Reading a nanobody interface on zebrafish Band 4.1-like protein 4

A tryptophan on a helix, with lysines nearby and a beta strand alongside, marks this site on Band 4.1-like protein 4 (epb41l4a) from Danio rerio. The binder is a 123-residue nanobody. Every structure and every effect on binding described here comes from computation, not measurement.

Target sequence: FYCEVLLLDESKLILTTQQQGIKKSTRGSVVLDYVFSHVNLAETEYFGVRYCDRSHQTFWLDPSKTLAEHKDLIATGPPYTLYFGVKFYAEDPGKLKEEITRYQFFLQVKQDVLQGRLPCAFNISAQLAALAIQSELGDYDPYKHTAGYVSEYRFVPDQKEDLEDSIEQIHKTLLGQVPAEAENNYLAIAKTLEMYGVDLHPVFGEKQAEYFLGLTPVGVVVYKNKTQVGKYFWPRITKVYFKETQFELRVLGRDCNETSFFFDAASKTACKNLWKCCVEHHTFFRMPE

Starting nanobody: ELQLVESGGGLVQAGGSLTVSCAASGFTFSDYAMGWSRQAPGKERELVAMITGELGTLEADTVEGRFTISRDNAKNTLYLQMNSLKPEDTAMYYCVAGDAGTYNILPEEYDYWGQGTQVTVSG

Modelled complex:
């Protein structure tokens, strides 16, 4: 067994049979524990390890299953590639108990912005990027930060010179913020964005209409054409069910009437994954903070 | 054929604890959602907790924080740990099973039921 675990700081953790005793019969929890120990996490419940199958679908490594039971992972290697990341986005990451937990959230959300999963307007992008630079470089210093220094870093998918100028101007105003403070301020802004913590799953509705179901910290959101067309809070969801490719969500309305919504996934595998992620979100976000 | 056999019921004083178990046979246990339903004399059935094959859990509001459901897929056994028991928890407790995609606390959504084990909370 040989795998690379890609971490959020872009470093790799190499896990092998020879070094860690990891075999296909090893449970996912053992792999997760190595990763959590490596990054010094105690608040581990927010995090997981993902893999992609040959069809480019992503799945969370199941801590209760052996590596061999992850058939779609095993088919991709050896070698195997795993991705450490936030599985459950805290609604308020500022309330996370440990700085290292907030740092990993900061790295994840920074990646989400860079990869376009967390869209933000120009002014917000400039503020976020300035806070990321403050965390990475410290205070603006005219002897170290020569003209155009922001261009050496990437913060958003389409980073143009006008944005980079704004980032520099804001960085100059952040004098005295220590890295942890800048990272917390980054998260305080990012948590207010519409797509913060949203796990999107493509589905089809009636007449093969295309939708996305977003699994979020507060509930399930239905998107059509990038527009929110429904929002169902976790406490109002009374049933989650799948069979074959059909997914059912039953919600309790304010009138005490229940309504079921039906969607089709592209495959049986995608449907089960949507169901599993949805159940896991429901379970996690019902627990006391 | 699918069989569910409960055990561990009995008499317990209010404030006490009790664990009930369900031995399952005749099916691939890990493929089923499992749960505990109860019925007191003259009352409707109430599903108090359920657990999926993927270890997702759901509990009725009436038992929030006092009951913990778990499963051991290697032993084909379902458990319910009941703490801080109250006289209103007195009921026949049934092990129930639904298909793999089931996630709810609606008794009518579970097709397979055991014979039950009596739990009586005195005082």
């Amino acid at each position: 067994f040989y795998c690379e675990v890609l971490l959020l700081d872009e470093s790799k953790l190499i896990l092998t049979t020879q070094q860690q005793g990891i075999k296909k019969s090893t449970r996912g929890s053992v792999v997760l524990d190595y990763v959590f120990s490596h990054v010094n996490l105690a608040e581990t419940e927010y995090f997981g390890v993902r893999y992609c199958d040959r069809s480019h679908q992503t799945f969370w490594l199941d801590p209760s299953k052996t590596l061999a039971e992850h058939k779609d992972l095993i088919a991709t290697g050896p070698p195997y590639t795993l991705y450490f990341g936030v599985k459950f986005y805290a609604e308020d990451p500022g309330k996370l108990k440990e700085e290292i937990t907030r740092y990993q959230f900061f790295l994840q959300v920074k990646q989400d912005v860079l990869q376009g999963r967390l869209p933000c307007a120009f002014n917000i992008s400039a503020q976020l990027a300035a806070l990321a630079i403050q965390s990475e470089l410290g205070d603006y210093d005219p002897y170290k930060h020569t003209a155009g220094y922001v261009s050496e870093y990437r913060f958003v998918p389409d980073q143009k010179e006008d944005l980079e100028d704004s980032i520099e101007q804001i960085h100059k105003t952040l004098l005295g913020q220590v890295p942890a403070e800048a990272e917390n301020n980054y998260l305080a802004i990012a948590k207010t964005l519409e797509m913060y913590g949203v796990d999107l799953h493509p589905v089809f509705g009636e007449k093969q209409a295309e939708y996305f179901l977003g699994l979020t910290p507060v509930g399930v959101v239905v998107y059509k054409n990038k527009t929110q067309v429904g929002k169902y809070f976790w406490p109002r969801i009374t049933k989650v069910y799948f069979k074959e490719t059909q997914f059912e969500l039953r919600v309790l309305g304010r009138d005490c009437n229940e309504t079921s919504f039906f969607f089709d996934a592209a495959s049986k595998t995608a449907c089960k994954n949507l169901w599993k992620c949805c159940v896991e979100h429901h379970t996690f976000f019902r627990m006391p903070e | 054929e699918l069989q569910l056999v409960e055990s561990g019921g009995g008499l317990v004083q209010a404030g006490g604890s009790l664990t009930v178990s369900c031995a399952a046979s005749g099916f691939t246990f890990s493929d089923y959602a499992m749960g505990w339903s109860r019925q007191a004399p003259g009352k409707e059935r109430e599903l108090v907790a359920m657990i999926t094959g993927e270890l997702g859990t759901l509990e009725a509001d009436t038992v929030e924080g006092r009951f913990t459901i778990s499963r051991d897929n290697a032993k084909n056994t379902l458990y319910l740990q009941m703490n801080s028991l109250k006289p209103e928890d007195t009921a026949m407790y049934y092990c129930v099973a639904g298909d793999a995609g089931t996630y709810n606390i609606l008794p009518e959504e579970y097709d397979y039921w055991g014979q039950g084990t009596q739990v009586t909370v005195s005082g």

Numbering runs sequentially along each chain and follows no antibody scheme. The target's tryptophan is W275, and the strand includes K239, V240 and Y241. At the start, the nanobody's CDR2 loop lies against the helix, while its CDR3 loop reaches both helix and strand. Each trial makes substitutions in the working design, the best nanobody so far, and is compared with it.

1. What happens with E to Q at position 54 and L to W at position 55 in CDR2, plus E to D at position 109 in CDR3? The combination is predicted to be severely damaging. Before the change, binder E54 forms salt bridges with target K65, K272 and K276, binder L55 grazes target S64, and binder E109 pairs with target K239. Afterwards, the nanobody has no reliable placement. Lost charge, added bulk and a shorter acid could each contribute, and the starting design stays.

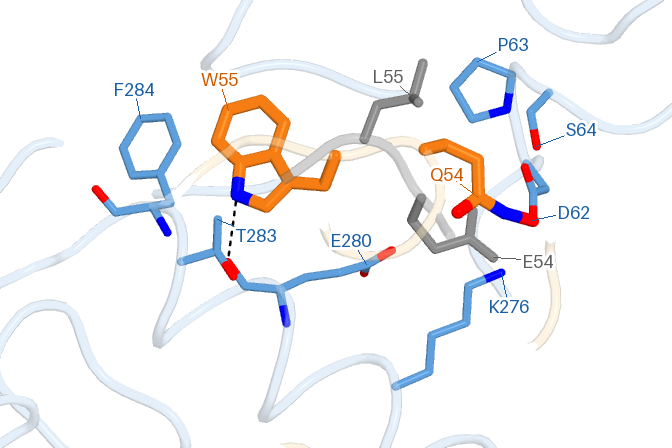
E to Q at position 54 and L to W at position 55 near target D62, S64 and K276, with the old binder laid onto the new pose, old side chains gray, new ones orange and target residues blue. Each close-up shows one of several predicted models, with close polar atoms joined by dashes; the description keeps to bonds found in a majority of the models.

2. How does CDR3 take G to T at position 101 with E to V at position 109? Heavy damage is predicted, and the pair is dropped. Binder G101 hydrogen-bonds through its backbone to target W275, where a branched threonine may be hard to fit. Valine, meanwhile, cannot replace the salt bridge to target K239. The variant has no dependable pose in which to check either explanation.

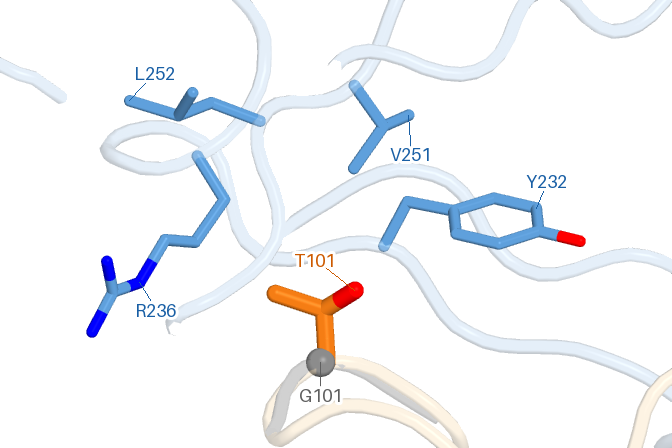
G to T at position 101, with the old binder laid onto the new pose beside target Y232, R236, V251 and L252.

3. What of L to W at position 55, L to E at position 58 and E to D at position 109? These too are predicted to be very damaging, leaving the binding mode uncertain and the starting design in place. Binder L58 in CDR2 originally rests against target R286. Glutamate might seem a natural partner for that arginine, but no such pairing can be established here. The other substitutions also appear in trial 1, which casts suspicion on them without separating their effects.

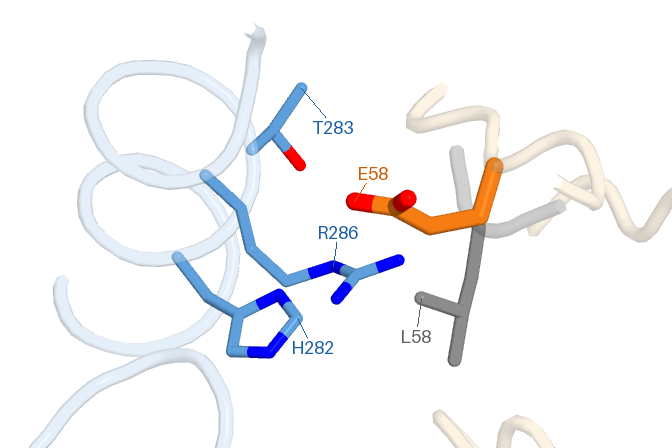
L to E at position 58, shown with target H282, T283 and R286.

4. Where do E to W at position 54 and N to P at position 104 lead? The prediction is again strongly damaging, with no settled pose, so neither is kept. Tryptophan puts a large neutral ring where an acid meets the target's lysines. Binder N104 lies against target K239, and proline there removes a backbone NH and restricts the shape of CDR3. Either could disturb the fit.

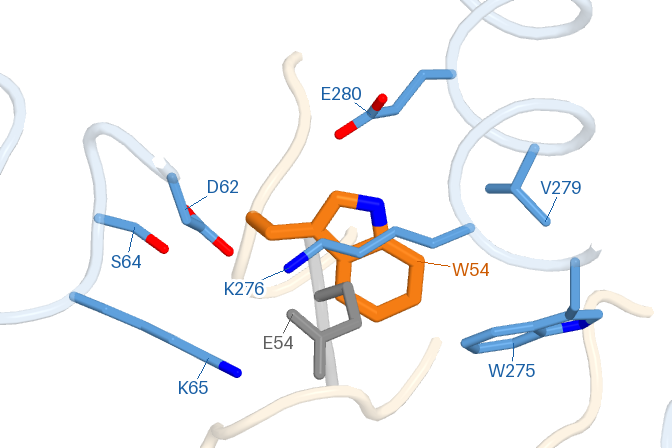
E to W at position 54 among target D62, K65, W275 and K276.

5. What follows from G to S at position 53 in CDR2 and N to T at position 104 in CDR3? This pair is predicted to be advantageous, and both enter the working design. Binder T104 still lies against target K239 and adds a hydrogen bond to the backbone of target T238. Binder S53 brushes target W275, where glycine has no steady contact, and binder E54 shifts its packing from target K276 to K272. A short hydroxyl side chain suited to the strand is a plausible reason for the gain, though serine may share the credit.

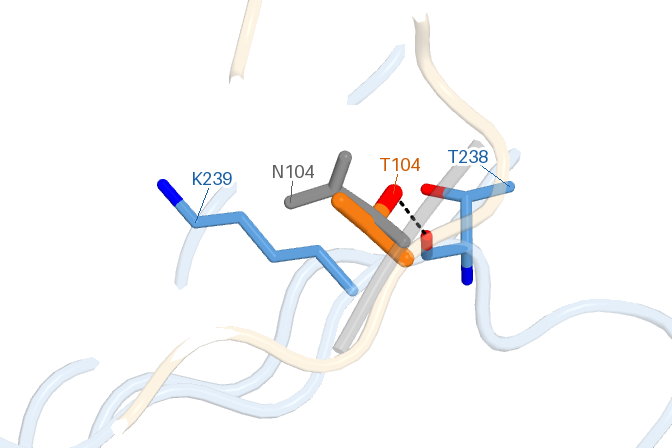
N to T at position 104 beside target T238 and K239.

6. How does D to V at position 99 fare alone? It is predicted to be damaging, though with some doubt, and aspartate stays. Binder D99 in CDR3 both touches and hydrogen-bonds to target Y241, whereas valine keeps only the packing. Binder E64 gains contacts with target M287 and P288, but these apparently do not make up for the missing polar bond.

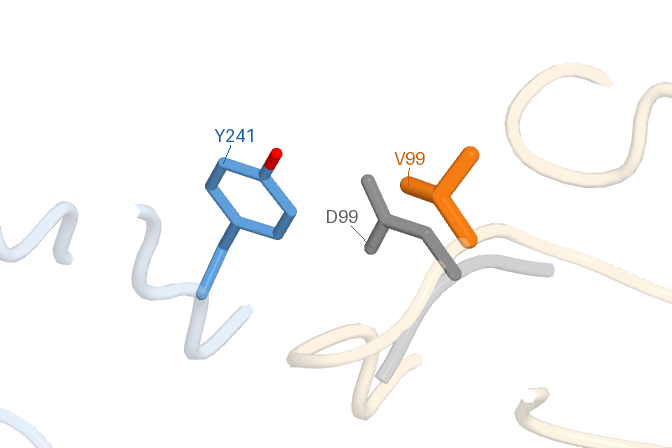
D to V at position 99 next to target Y241.

7. And L to Q at position 106, further along CDR3? The substitution is predicted to be advantageous and is carried forward. Leucine simply leans on target R250, while glutamine hydrogen-bonds to both R250 and E258 of the target. An amide can accept and donate hydrogen bonds, which probably suits these oppositely charged neighbours. Since nothing else is substituted, the gain belongs to this change.

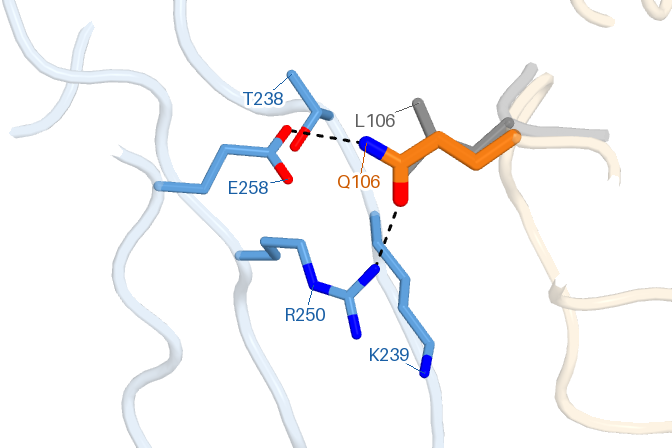
L to Q at position 106 with target T238, K239, R250 and E258.

8. What comes of L to S at position 58, Q to D at position 106 and E to Q at position 109? Together they are predicted to be damaging, so the working design stands. Binder D106 makes a salt bridge with target R250 but gives up the bond to target E258, which may repel it. Binder Q109 hydrogen-bonds to target K239, replacing the salt bridges that E109 now makes with target K239 and R250. Position 58 merely trades a faint contact with target H282 for one with R286. The rearranged charges seem the likelier cause.

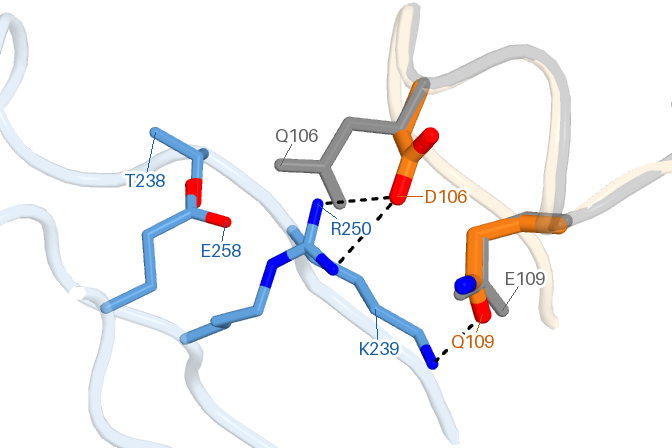
E to Q at position 109 and Q to D at position 106 near target K239, R250 and E258.

9. How about T to S at position 52, G to T at position 56 and T to N at position 104? The set is predicted to be severely damaging and is discarded. Binder S52 keeps the contact with target W275, and binder T56 presses on target V279 and E280, where glycine only skims V279. Binder N104 loses the hydrogen bond to target T238. Elsewhere, binder G101 loses a backbone bond to target F242, and binder Q106 loses its bond to target R250. Despite new contacts with target R286, the losses suggest that CDR3 sits less well along the strand.

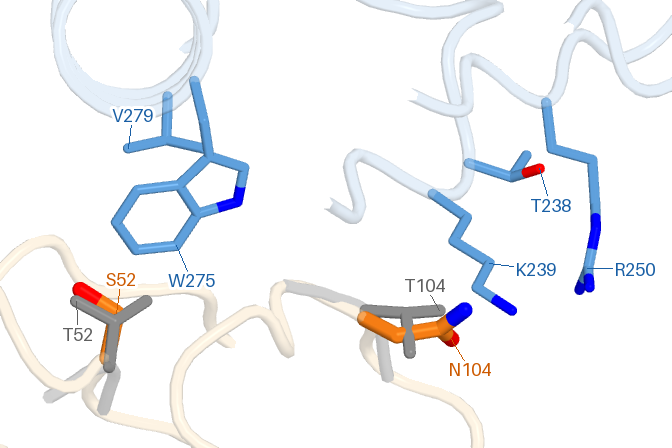
T to N at position 104 and T to S at position 52, with target T238, K239, W275 and V279.

10. What is the effect of G to A at position 56, G to W at position 101 and E to Y at position 109? It is predicted to be damaging, and none is retained. Binder A56 touches the helix only lightly. Binder W101 packs against target Y241, F242, K272 and W275, but loses glycine's backbone bond to F242. Binder Y109 still contacts target K239 and R250, without the salt bridges, and binder Q106 lets go of R250. The extra packing seems not to repay the lost polar interactions.

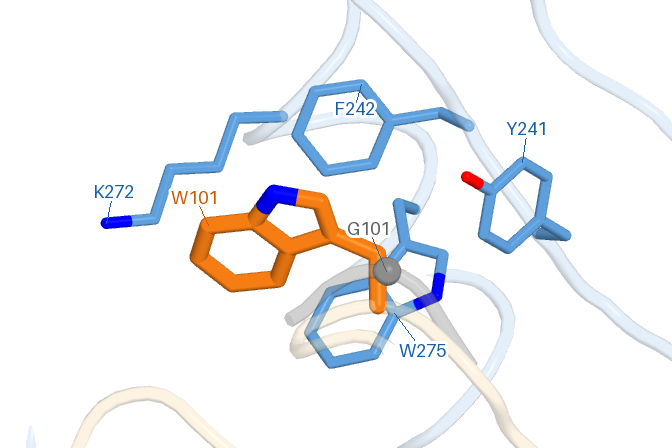
G to W at position 101 among target Y241, F242, K272 and W275.

11. How does the design respond to G to S at position 56, E to Y at position 59 and A to E at position 100? The predicted effect is advantageous, and all three join the working design. In CDR3, binder A100 scarcely reaches target W275, whereas E100 lies against target F242 and forms a salt bridge with K272. In CDR2, S56 and Y59 make only glancing contacts with the helix. Target R286 also gains packing from binder L58 and a salt bridge from binder E64. Better charge pairing is a reasonable explanation, although no single substitution is isolated.

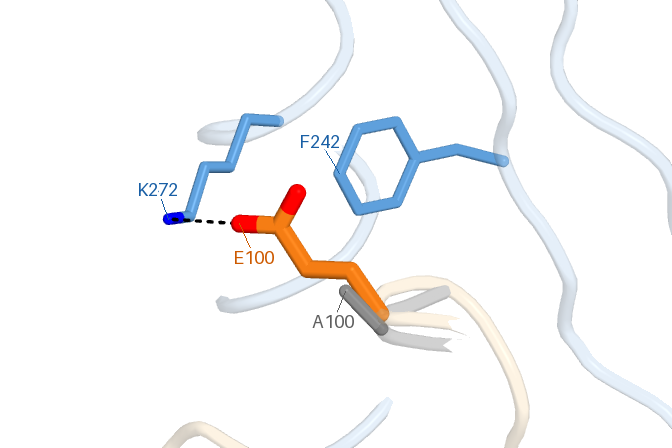
A to E at position 100 beside target F242 and K272.

12. What do G to M at position 101 and Y to L at position 103 do? They are predicted to be highly damaging, with no trustworthy pose, and are left behind. Binder G101 and Y103 pair their backbones with target F242 and V240, respectively. The tyrosine also packs against target V240, V279 and H282 and hydrogen-bonds to H282 and T283, linking strand and helix. Leucine lacks both ring and hydroxyl, while methionine may crowd the backbone pairing.

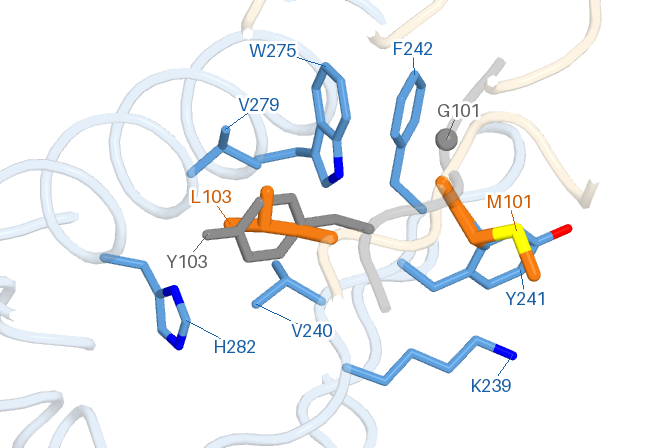
Y to L at position 103 and G to M at position 101 near target V240, F242, W275 and H282.

13. What results from E to Q at position 54 with D to E at position 99? The pair is predicted to be tolerated, with essentially no change, so the working design remains. Binder Q54 loses its salt bridges but hydrogen-bonds to target K65, stays against W275 and K276, and no longer places a negative charge near target D62. Binder E99 keeps the contacts with target Y241 and adds a salt bridge to K243. Gains and losses may cancel. This also suggests that neutralizing position 54 does not by itself explain trial 1, though the surrounding design differs.

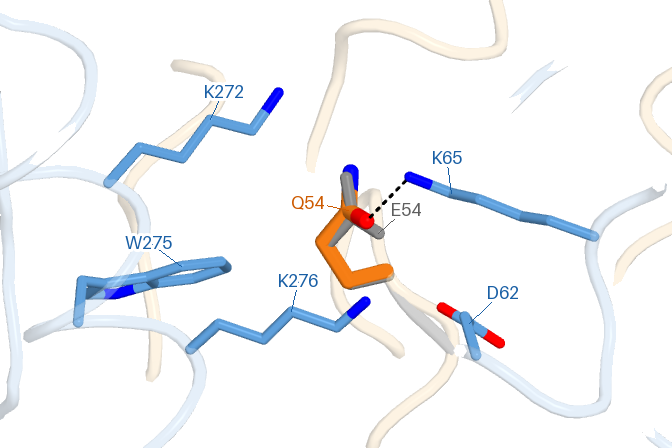
E to Q at position 54 with target D62, K65, K272, W275 and K276.

14. How do T to M at position 52 and Y to I at position 103 turn out? Severe damage is predicted, and the nanobody cannot be placed with any certainty, so neither is adopted. Methionine is longer than the threonine that fits against target W275. Isoleucine cannot reproduce tyrosine's hydrogen bonds to target H282 and T283. Together with trial 12, this points to a need for the tyrosine, although it is never replaced alone.

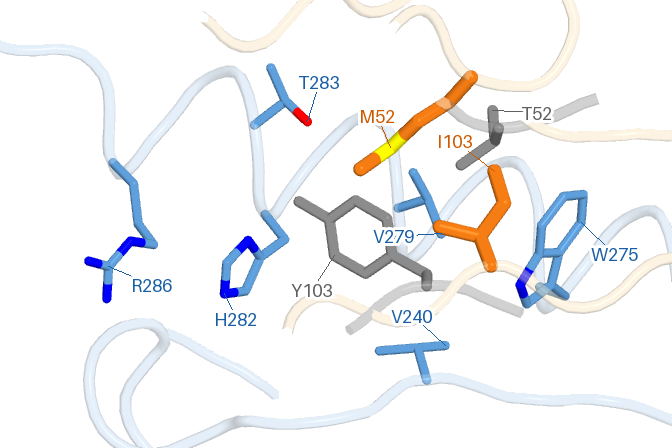
Y to I at position 103 and T to M at position 52 near target V240, W275, H282 and T283.

The best design overall comes from trial 11 and is predicted to be far better than the start. It carries S53 and T104 from trial 5, Q106 from trial 7, and S56, Y59 and E100 from trial 11.

Final nanobody: ELQLVESGGGLVQAGGSLTVSCAASGFTFSDYAMGWSRQAPGKERELVAMITSELSTLYADTVEGRFTISRDNAKNTLYLQMNSLKPEDTAMYYCVAGDEGTYTIQPEEYDYWGQGTQVTVSG

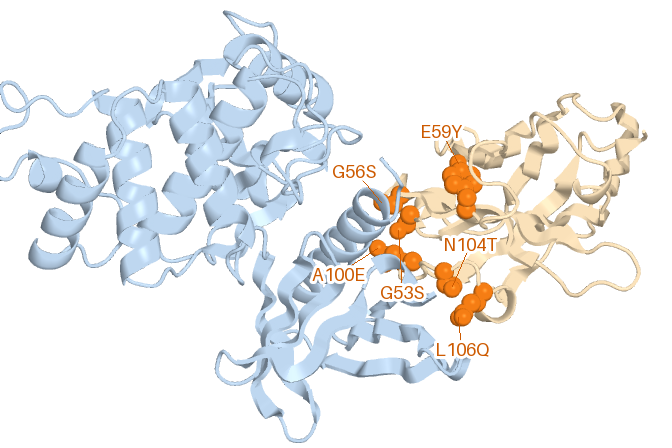
The whole final complex, with the target pale blue, the binder pale orange and side chains that differ from the start as orange spheres.

Against this target, the predictions favor a CDR3 that pairs its backbone with the strand, with glycine at binder position 101 and a tyrosine at 103 reaching across to the helix. Around that core they favor hydrogen-bonding side chains: an acid at 99 for target Y241, threonine at 104 for target T238, and glutamine at 106 for target R250 and E258. Binder glutamates at 100, 109 and framework position 64 meet the site's lysines and arginines. In CDR2, T52 and L58 rest on target W275 and R286, and position 54 takes glutamate or, at least alongside E99, glutamine.

The predictions disfavor variants that put aliphatic residues at 103, add bulk at 101, replace the glutamate at 109 or place tryptophan at 54 or 55, though all of these are seen only in combinations. Overall, they favor keeping hydrogen bonds and charge pairs over exchanging them for more hydrophobic contact.